Editing a nanobody against a NUDIX domain-containing protein from Bacillota

Target sequence: MLEKLQGRKPTLIDMESYRRSAVVIPLMETENGYEVLFEVRAIGLKHQPGEICFPGGGCDRGEMPEAAALREICEELLLSSDQVLLEAPMDIFVSPFNMVIYPYLGTLKSYEGTYSRDEVLEIFTVPLRFFMENEPGIYYNKVYTEPPENFPWDKVRGGYRYRWNTGTYPVLFYEYKDRVIWGITARIMRNTVQLMRAAGWRIE

Starting nanobody, numbered sequentially like the target: QVQLVETGGGLVQPGGSLRLSCTASGFSYKIRLMTWYRQAPGKQRELVAVIKTGDGYANYTDSVRGRFTISRDNTKNMVYLQMNSLKPEDTAVYYCNVNTGGSWGQGTQVTVSS

In silico complex, binder last:
Amino acid sequence: MLEKLQGRKPTLIDMESYRRSAVVIPLMETENGYEVLFEVRAIGLKHQPGEICFPGGGCDRGEMPEAAALREICEELLLSSDQVLLEAPMDIFVSPFNMVIYPYLGTLKSYEGTYSRDEVLEIFTVPLRFFMENEPGIYYNKVYTEPPENFPWDKVRGGYRYRWNTGTYPVLFYEYKDRVIWGITARIMRNTVQLMRAAGWRIE
Amino acid sequence: QVQLVETGGGLVQPGGSLRLSCTASGFSYKIRLMTWYRQAPGKQRELVAVIKTGDGYANYTDSVRGRFTISRDNTKNMVYLQMNSLKPEDTAVYYCNVNTGGSWGQGTQVTVSS
């Protein structure tokens, strides 16, 4: 029986119970270099209406994250799949809020500024150079646990005064003109810049 | 420096009406859309209404659709929110915003109470 476990690749505990999302970090080549495309979420959306984000959304059951990223950007920006090239997977974002995001660096071809009014209020772009040349502001939220009222304190040696571990959660801010790009979107963007630099990307 | 000034709030009875106004100044960029947000005590600030400056497209959250009307004076960089059939759940500080940007005014208090 133990031989059947040999050679397996480990995964993350409880990852299948997490909400899984995928996003595209969309690059547009212009005469002045690359621009990064962002969305402002439509007013009628259930989650985070009016917030700045990358194109993307939840993965359907059994759907690979790359497929979800492509499906969502095409739906939101009214693109055909041949207009989007997913260039590389970026690092996976795992949050303390039971959420996993799979970001993909991608390029857009022949994009005419279209978008679904059901999902997108507006789009805008920021020069990639801005992110390469400017560090975000960084603030650290505390992360702690709050046991439920029915928590079995009598089974915990320290009792109700048990000292739980705590953590930190970085919240990043990029300010570009009248836009404030922050939170998870900013974290993904900075990590993307770091990966591009490590791969030898240079602003020319 | 961007400045947003909201006015027109007050105390009204359920079923009443108010008209909010917002002036926007200090912009170095084109205003593409204007929005109203509101923040009830203990709640996060939420989008209420939006209007685009180009084609006049307007939209609303479901809770205010049919009761609130957003409008703009194209010549004065002003946005208005006509609020009719007010309900106690509309009680909040109301804020305007331009281009979904990071600048906020002090807001104007709307209180709907019998």
């Amino acid at each position: 029986m133990l031989e059947k476990l040999q050679g397996r690749k480990p995964t993350l505990i409880d990852m299948e119970s997490y909400r899984r999302s995928a996003v595209v970090i969309p690059l547009m080549e212009t005469e002045n270099g690359y621009e990064v495309l962002f969305e402002v979420r439509a007013i009628g959306l259930k989650h985070q209406p009016g917030e700045i984000c990358f194109p993307g959304g939840g993965c359907d059951r059994g759907e690979m994250p790359e497929a979800a990223a492509l499906r969502e950007i095409c739906e939101e920006l009214l693109l055909s799949s041949d207009q989007v090239l997913l260039e590389a997977p970026m690092d996976i974002f795992v949050s303390p809020f039971n959420m996993v995001i799979y970001p993909y660096l991608g390029t857009l071809k022949s994009y005419e500024g279209t978008y679904s009014r059901d999902e997108v209020l507006e789009i805008f772009t920021v020069p990639l150079r801005f992110f390469m040349e400017n560090e975000p502001g960084i603030y650290y939220n505390k992360v702690y646990t709050e046991p439920p009222e029915n928590f079995p304190w009598d089974k915990v040696r320290g009792g109700y005064r048990y000292r739980w571990n705590t953590g930190t959660y970085p919240v990043l801010f990029y300010e570009y003109k009248d836009r404030v790009i922050w939170g998870i979107t900013a974290r993904i963007m900075r990590n993307t810049v770091q990966l591009m630099r490590a791969a030898g990307w240079r602003i020319e | 420096q961007v400045q947003l000034v909201e006015t027109g709030g007050g105390l009204v009875q359920p079923g009443g009406s108010l008209r909010l106004s917002c002036t926007a100044s200090g912009f170095s960029y084109k205003i593409r859309l204007m929005t109203w947000y509101r923040q009830a005590p203990g709640k996060q600030r939420e989008l209420v209404a939006v209007i685009k400056t180009g084609d006049g497209y307007a939209n609303y959250t479901d809770s205010v659709r049919g009761r609130f009307t957003i409008s703009r004076d194209n010549t004065k960089n002003m946005v208005y929110l006509q609020m009719n059939s007010l309900k106690p759940e509309d009680t909040a500080v109301y804020y305007c915003n331009v281009n979904t940007g990071g600048s906020w005014g002090q807001g104007t208090q709307v209180t709907v109470s019998s």

All structures and outcomes here are computed predictions, not laboratory measurements.

Trial 1 edits the binder's CDR2 loop with K52D, D55G and Y57F. Lys52 hydrogen-bonds to target Tyr115 and the backbone of Leu121, while Asp55 forms a salt bridge with target Arg117 and Tyr57 rests against it. Do these edits improve predicted recognition?

Result: No, it worsens sharply, with no reliable placement on the target. Losing both the lysine's bonds and the salt bridge may explain this. The starting design remains the current lead.

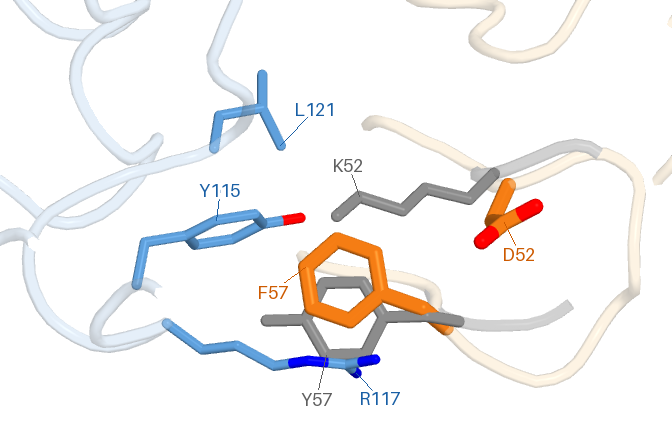
Y57F and K52D near target Tyr115, Arg117 and Leu121, with old side chains gray, new ones orange and target residues blue. Here and below, any dashes link polar atoms that lie close in one sampled model; only those that persist from model to model count as bonds in the text.

Trial 2 makes R32F, L33I and G101N. In CDR1, Arg32 forms salt bridges with target Glu122 and Asp178, and Leu33 lies against target Leu121. Gly101 in CDR3 grazes target Asp178. Briefly, what happens to predicted binding?

Result: It is badly impaired, and the binding mode is uncertain. Phenylalanine cannot pair with the two acids, a plausible cause.

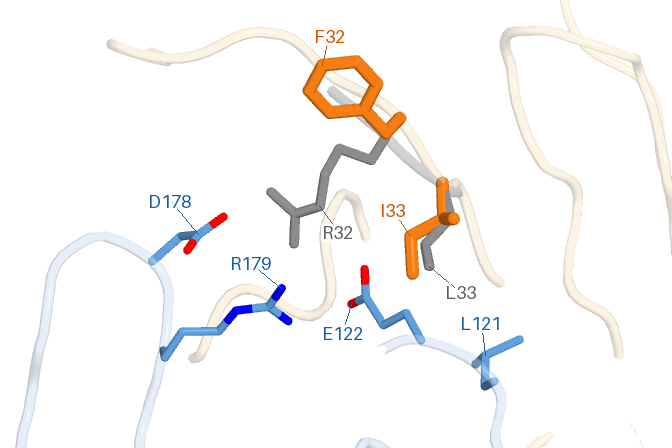
R32F and L33I near target Leu121, Glu122, Asp178 and Arg179.

Trial 3 makes K52V and D55W, replacing the binder's partners for target Tyr115 and Arg117. Should this variant be prioritized?

Result: No, predicted binding falls steeply, without a dependable complex. Neither hydrophobic replacement can reproduce the original polar bonds, which probably matters.

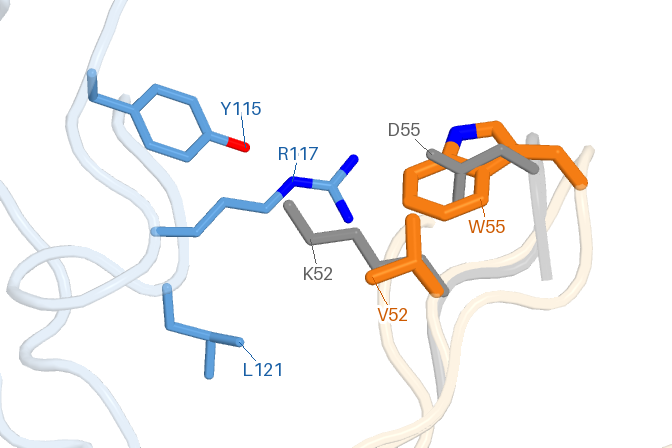
K52V and D55W near target Tyr115, Arg117 and Leu121.

Trial 4 makes L33N, K52Y and G102F. Leu33 and Lys52 both contact target Leu121, and Gly102 in CDR3 makes a backbone hydrogen bond with target Asp178. Is this a gain or a loss for predicted binding?

Result: Seemingly a gain, and all three edits enter the current lead. Asn33 hydrogen-bonds to target Glu122. Tyr52 lies against target Arg117 and Leu121, keeping the bond to the latter's backbone, and Phe102 covers target Val180. Binder Thr100 also reaches Leu121, while Asn99 loses its bond to Asp178. Added hydrophobic contact may help, but no single edit can be credited.

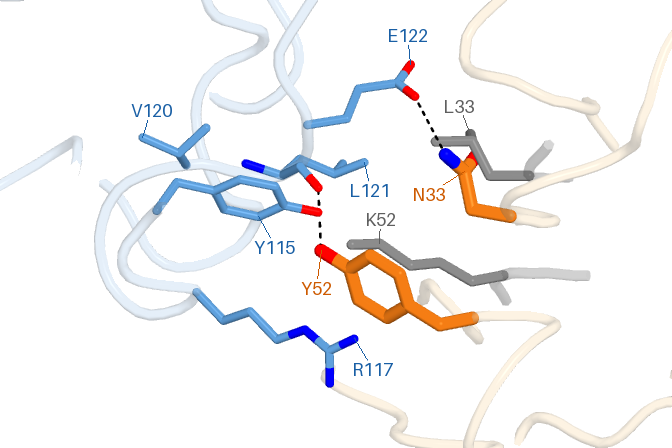
K52Y and L33N near target Tyr115, Arg117, Leu121 and Glu122.

Trial 5 makes R32A and Y52R. Arg32 now pairs with target Glu122, and Tyr52 touches target Arg117 and Leu121. Does modelled recognition improve?

Result: No, it becomes far worse, with no trustworthy arrangement. Alanine gives up the salt bridge, and Arg52 may sit poorly beside target Arg117, although lysine shows that positive charge is tolerated there.

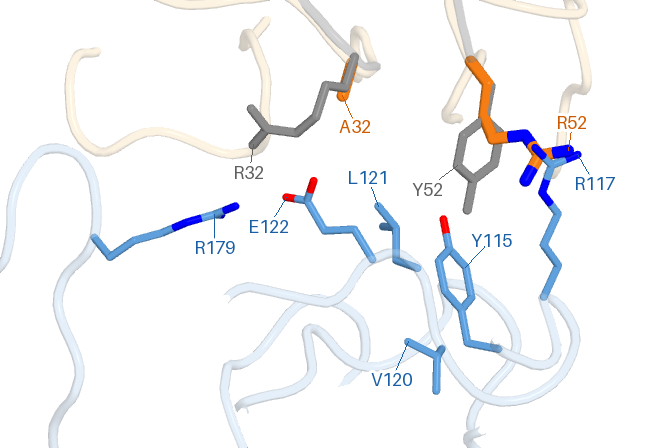
Y52R and R32A near target Arg117, Leu121, Glu122 and Arg179.

Trial 6 makes N33G and Y57N. Asn33 bonds to target Glu122, and Tyr57 leans on target Arg117. What is the effect on predicted binding?

Result: It is greatly impaired, and the model cannot place the binder with confidence. Both replacements are smaller and may leave the target less well covered.

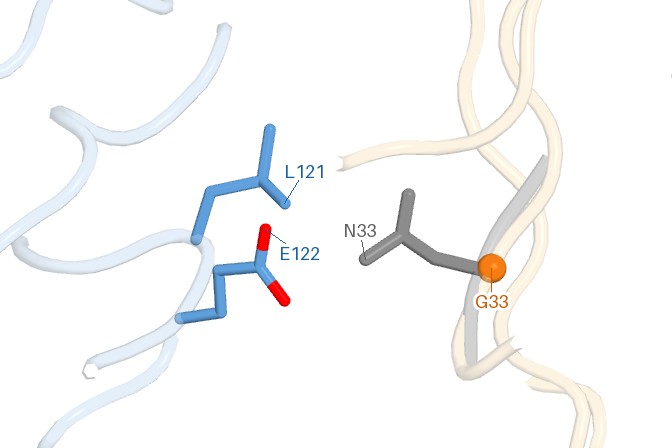
N33G near target Leu121 and Glu122.

Trial 7 makes R32K and T100H. Arg32 pairs with target Glu122, while Thr100 in CDR3 touches target Val40 and Leu121 and hydrogen-bonds to Glu122 and Arg179. Is this one worth prioritizing?

Result: No, expected binding drops heavily, and the pose is unresolved. Lysine keeps the charge, so either arginine's shape matters or polar histidine suits the Val40 and Leu121 patch poorly, or both.

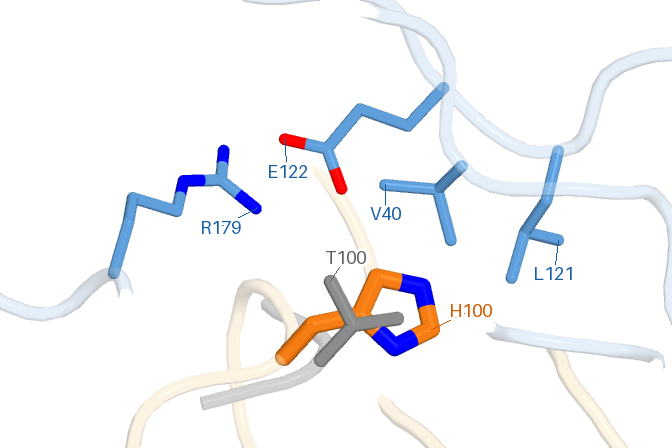
T100H near target Val40, Leu121, Glu122 and Arg179.

Trial 8 makes Y29N and N59Y. Tyr29 in CDR1 only brushes target Asp178, and Asn59 in CDR2 rests on target Ile43. Would you call this a predicted gain or loss?

Result: Seemingly a large loss, with no credible docking. Tyrosine may be too bulky beside Ile43, but these modest contacts do not settle the cause.

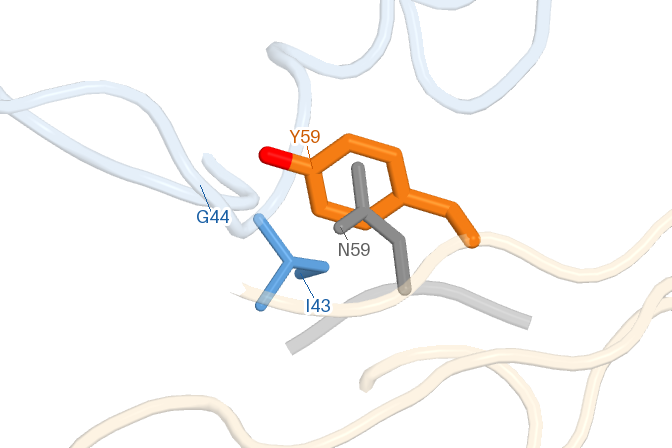
N59Y near target Ile43 and Gly44.

Trial 9 makes R32A, V50P and D55Y. Arg32 and Asp55 pair with target Glu122 and Arg117 respectively, and Val50 in CDR2 touches target Ile43 and Leu121. Is the target predicted to be recognized better?

Result: No, much worse, and no convincing complex emerges. Both salt bridges are forfeited, and proline may distort the binder's strand.

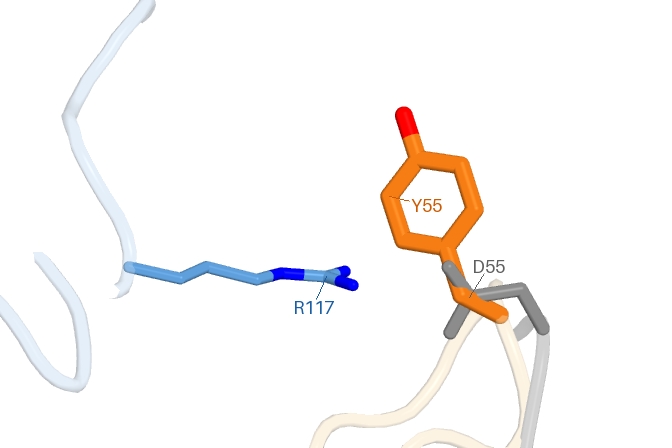
D55Y near target Arg117.

Trial 10 makes Y52K and T100F. Tyr52 lies against target Arg117 and Leu121, while Thr100 touches target Val40 and Leu121 and bonds to Glu122 and Arg179. In short, how does predicted binding respond?

Result: It improves, and both edits join the current lead. Phe100 trades the hydrogen bonds for contact with target Val40, Ile43, Gly50 and Leu121, a nonpolar patch that plausibly suits an aromatic ring. Lys52 regains its bond to target Tyr115, and binder Arg32 again pairs with Asp178. Binder Asn59 loses contact with Ile43, and Asn99 with Arg179. The two edits' contributions cannot be separated.

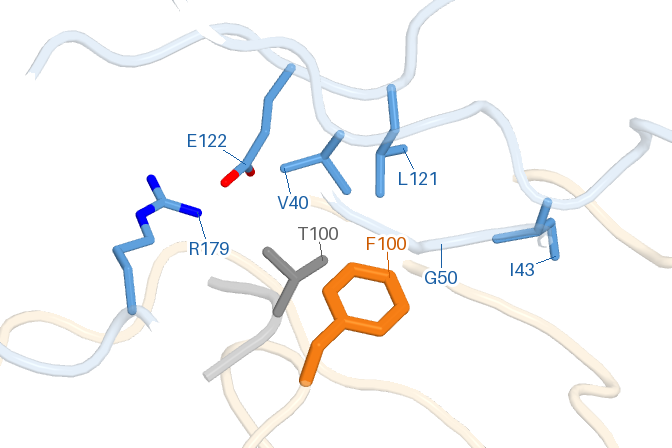
T100F near target Val40, Ile43, Gly50 and Leu121.

Trial 11 makes Y29W, D55E and F102D. Tyr29 now lies against target Lys177 and Asp178, Asp55 pairs with target Arg117, and Phe102 covers target Val180. Does this variant deserve priority?

Result: No, modelled binding falls a long way, leaving its position in doubt. Aspartate is a poor partner for valine, and glutamate's extra length may spoil the salt bridge.

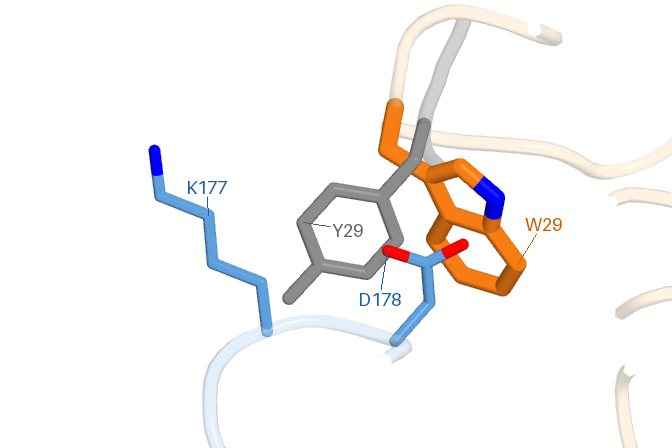
Y29W near target Lys177 and Asp178.

Trial 12 makes Y29S and N33L. Tyr29 touches target Lys177 and Asp178, and Asn33 bonds to target Glu122. Does the prediction show a gain or a loss?

Result: Seemingly a gain, and the current lead takes both edits. Leu33 returns to target Leu121, while Ser29 makes no persistent contact. Hydrophobic packing may be worth more here than the hydrogen bond, and the tyrosine appears dispensable, though neither edit is tested alone.

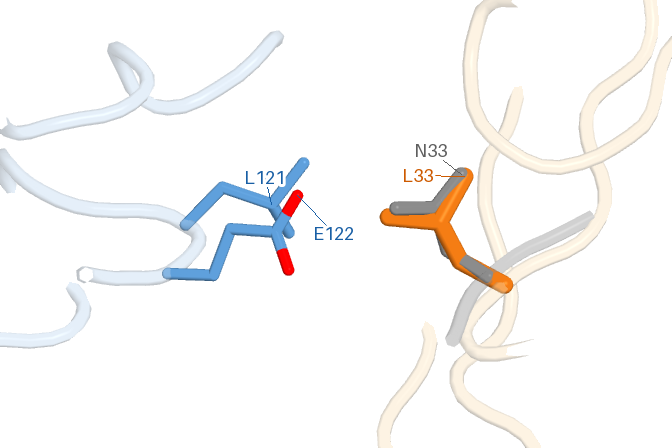
N33L near target Leu121 and Glu122.

Trial 13 makes L33P and N99D. Leu33 sits against target Leu121, and Asn99 in CDR3 skims target Asp178. Do these edits confer better predicted recognition?

Result: No, it deteriorates greatly, with no settled pose. Proline may bend the binder's backbone, and Asp99 could be repelled by Asp178.

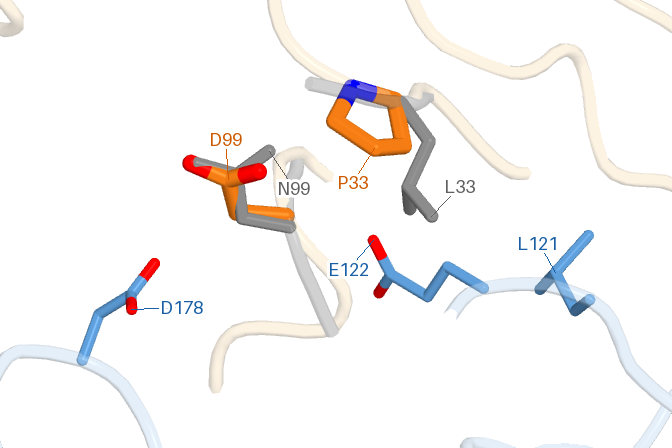
N99D and L33P near target Leu121, Glu122 and Asp178.

Trial 14 makes R32F and F100N. Arg32 bridges target Glu122 and Asp178, and Phe100 covers target Val40, Gly50 and Leu121. Briefly, what of expected binding?

Result: It is severely impaired, and the placement is unreliable. Removing both charge pairing and aromatic packing is the likely reason.

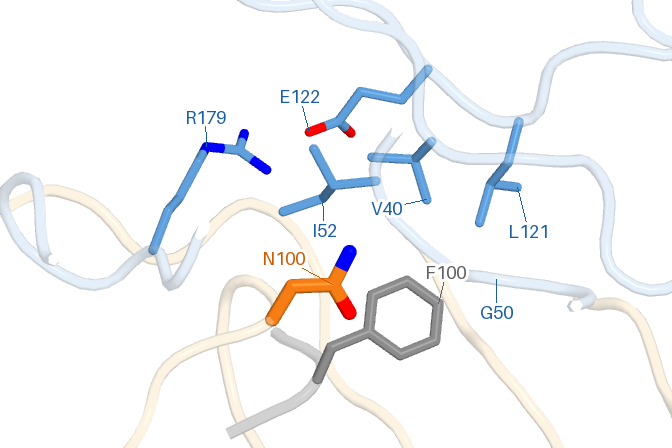
F100N near target Val40, Gly50 and Leu121.

Trial 15 makes R32D and F100L, again replacing the binder's partners for the target's two acids and its Val40 patch. Should this pair be prioritized?

Result: No, predicted binding falls markedly. Asp32 hardly reaches target Glu122, and Leu100 retains only target Val40. In the framework, Leu47 leaves target Pro49 and Thr61 meets target Ile43. An acid facing acids is probably unfavorable, and leucine seems to fill the patch less fully than phenylalanine.

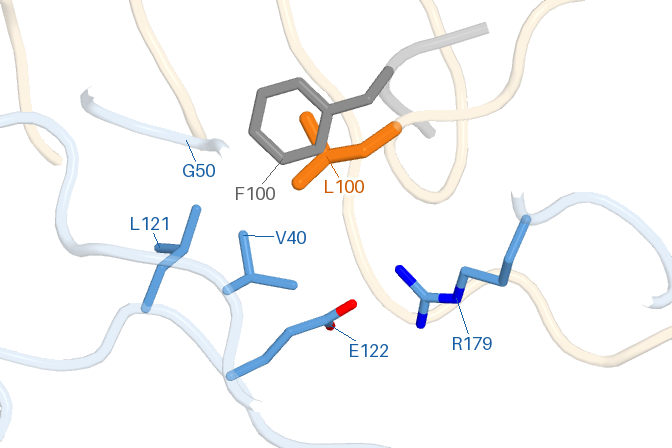
F100L near target Val40, Gly50 and Leu121.

Trial 16 makes D55S and F100K. Asp55 pairs with target Arg117, and Phe100 lies on target Val40, Gly50 and Leu121. In your view, is this a modelled gain or loss?

Result: Seemingly a heavy loss, without a well-defined complex. Serine cannot form the salt bridge, and lysine would bring charge onto a nonpolar surface.

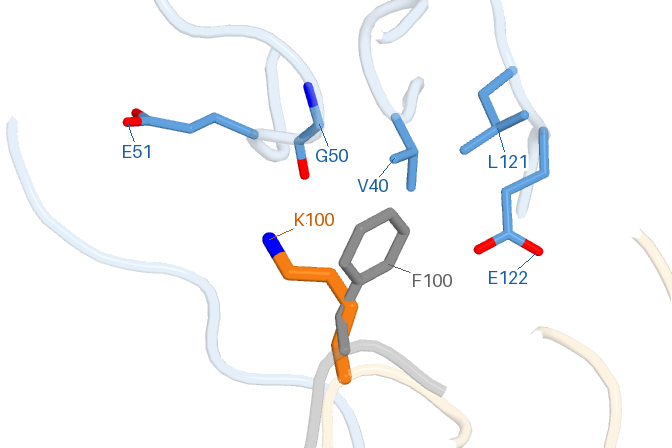
F100K near target Val40, Gly50 and Leu121.

Trial 17 makes V50M and N59W. Val50 touches target Ile43 and Leu121, while Asn59 just grazes target Ile43 and Gly44. Does predicted recognition improve?

Result: No, it worsens greatly. Met50 keeps only Leu121, and Trp59 settles on Ile43. Binder Leu47, Lys52 and Phe100 lose their packing against target Pro49, Leu121 and Val40 respectively, although Phe100 gains Ile43. The larger side chains may push the interface out of alignment.

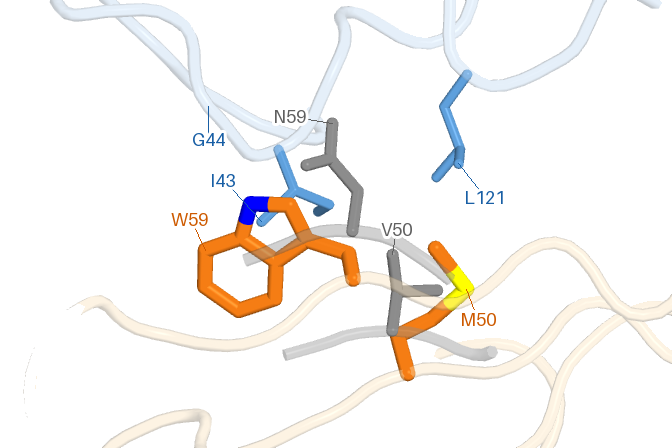
V50M and N59W near target Ile43, Gly44 and Leu121.

The best design comes from trial 12 and differs from the start by Y29S, T100F and G102F. It is predicted to bind far better, with a confidently modelled interface.

Final sequence: QVQLVETGGGLVQPGGSLRLSCTASGFSSKIRLMTWYRQAPGKQRELVAVIKTGDGYANYTDSVRGRFTISRDNTKNMVYLQMNSLKPEDTAVYYCNVNFGFSWGQGTQVTVSS

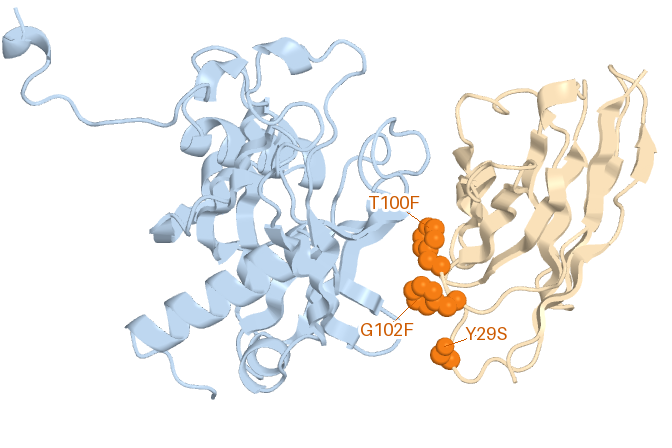
The final complex, with the target pale blue, the binder pale orange and side chains that differ from the start as orange spheres.

What does this target want? Every trial combines edits, so preferences at single positions are inferences. The predictions favor a hydrophobic center around target Leu121, formed by binder Leu33, Val50 and Phe100, with that ring also covering target Val40 and Gly50. Binder Leu47 rests on target Ile43 and Pro49, and Phe102 on target Val180.

Around this center, they favor arginine at binder position 32 for target Glu122 and Asp178, and aspartate at 55 and tyrosine at 57 for target Arg117. Position 52 accepts lysine or tyrosine, both able to bond to the backbone of target Leu121, and position 29 needs no steady contact. They argue against replacing Arg32 or Asp55, even with the same charge, against charge at 100 or 102, against proline at 33 or 50, and against extra bulk at 50 and 59.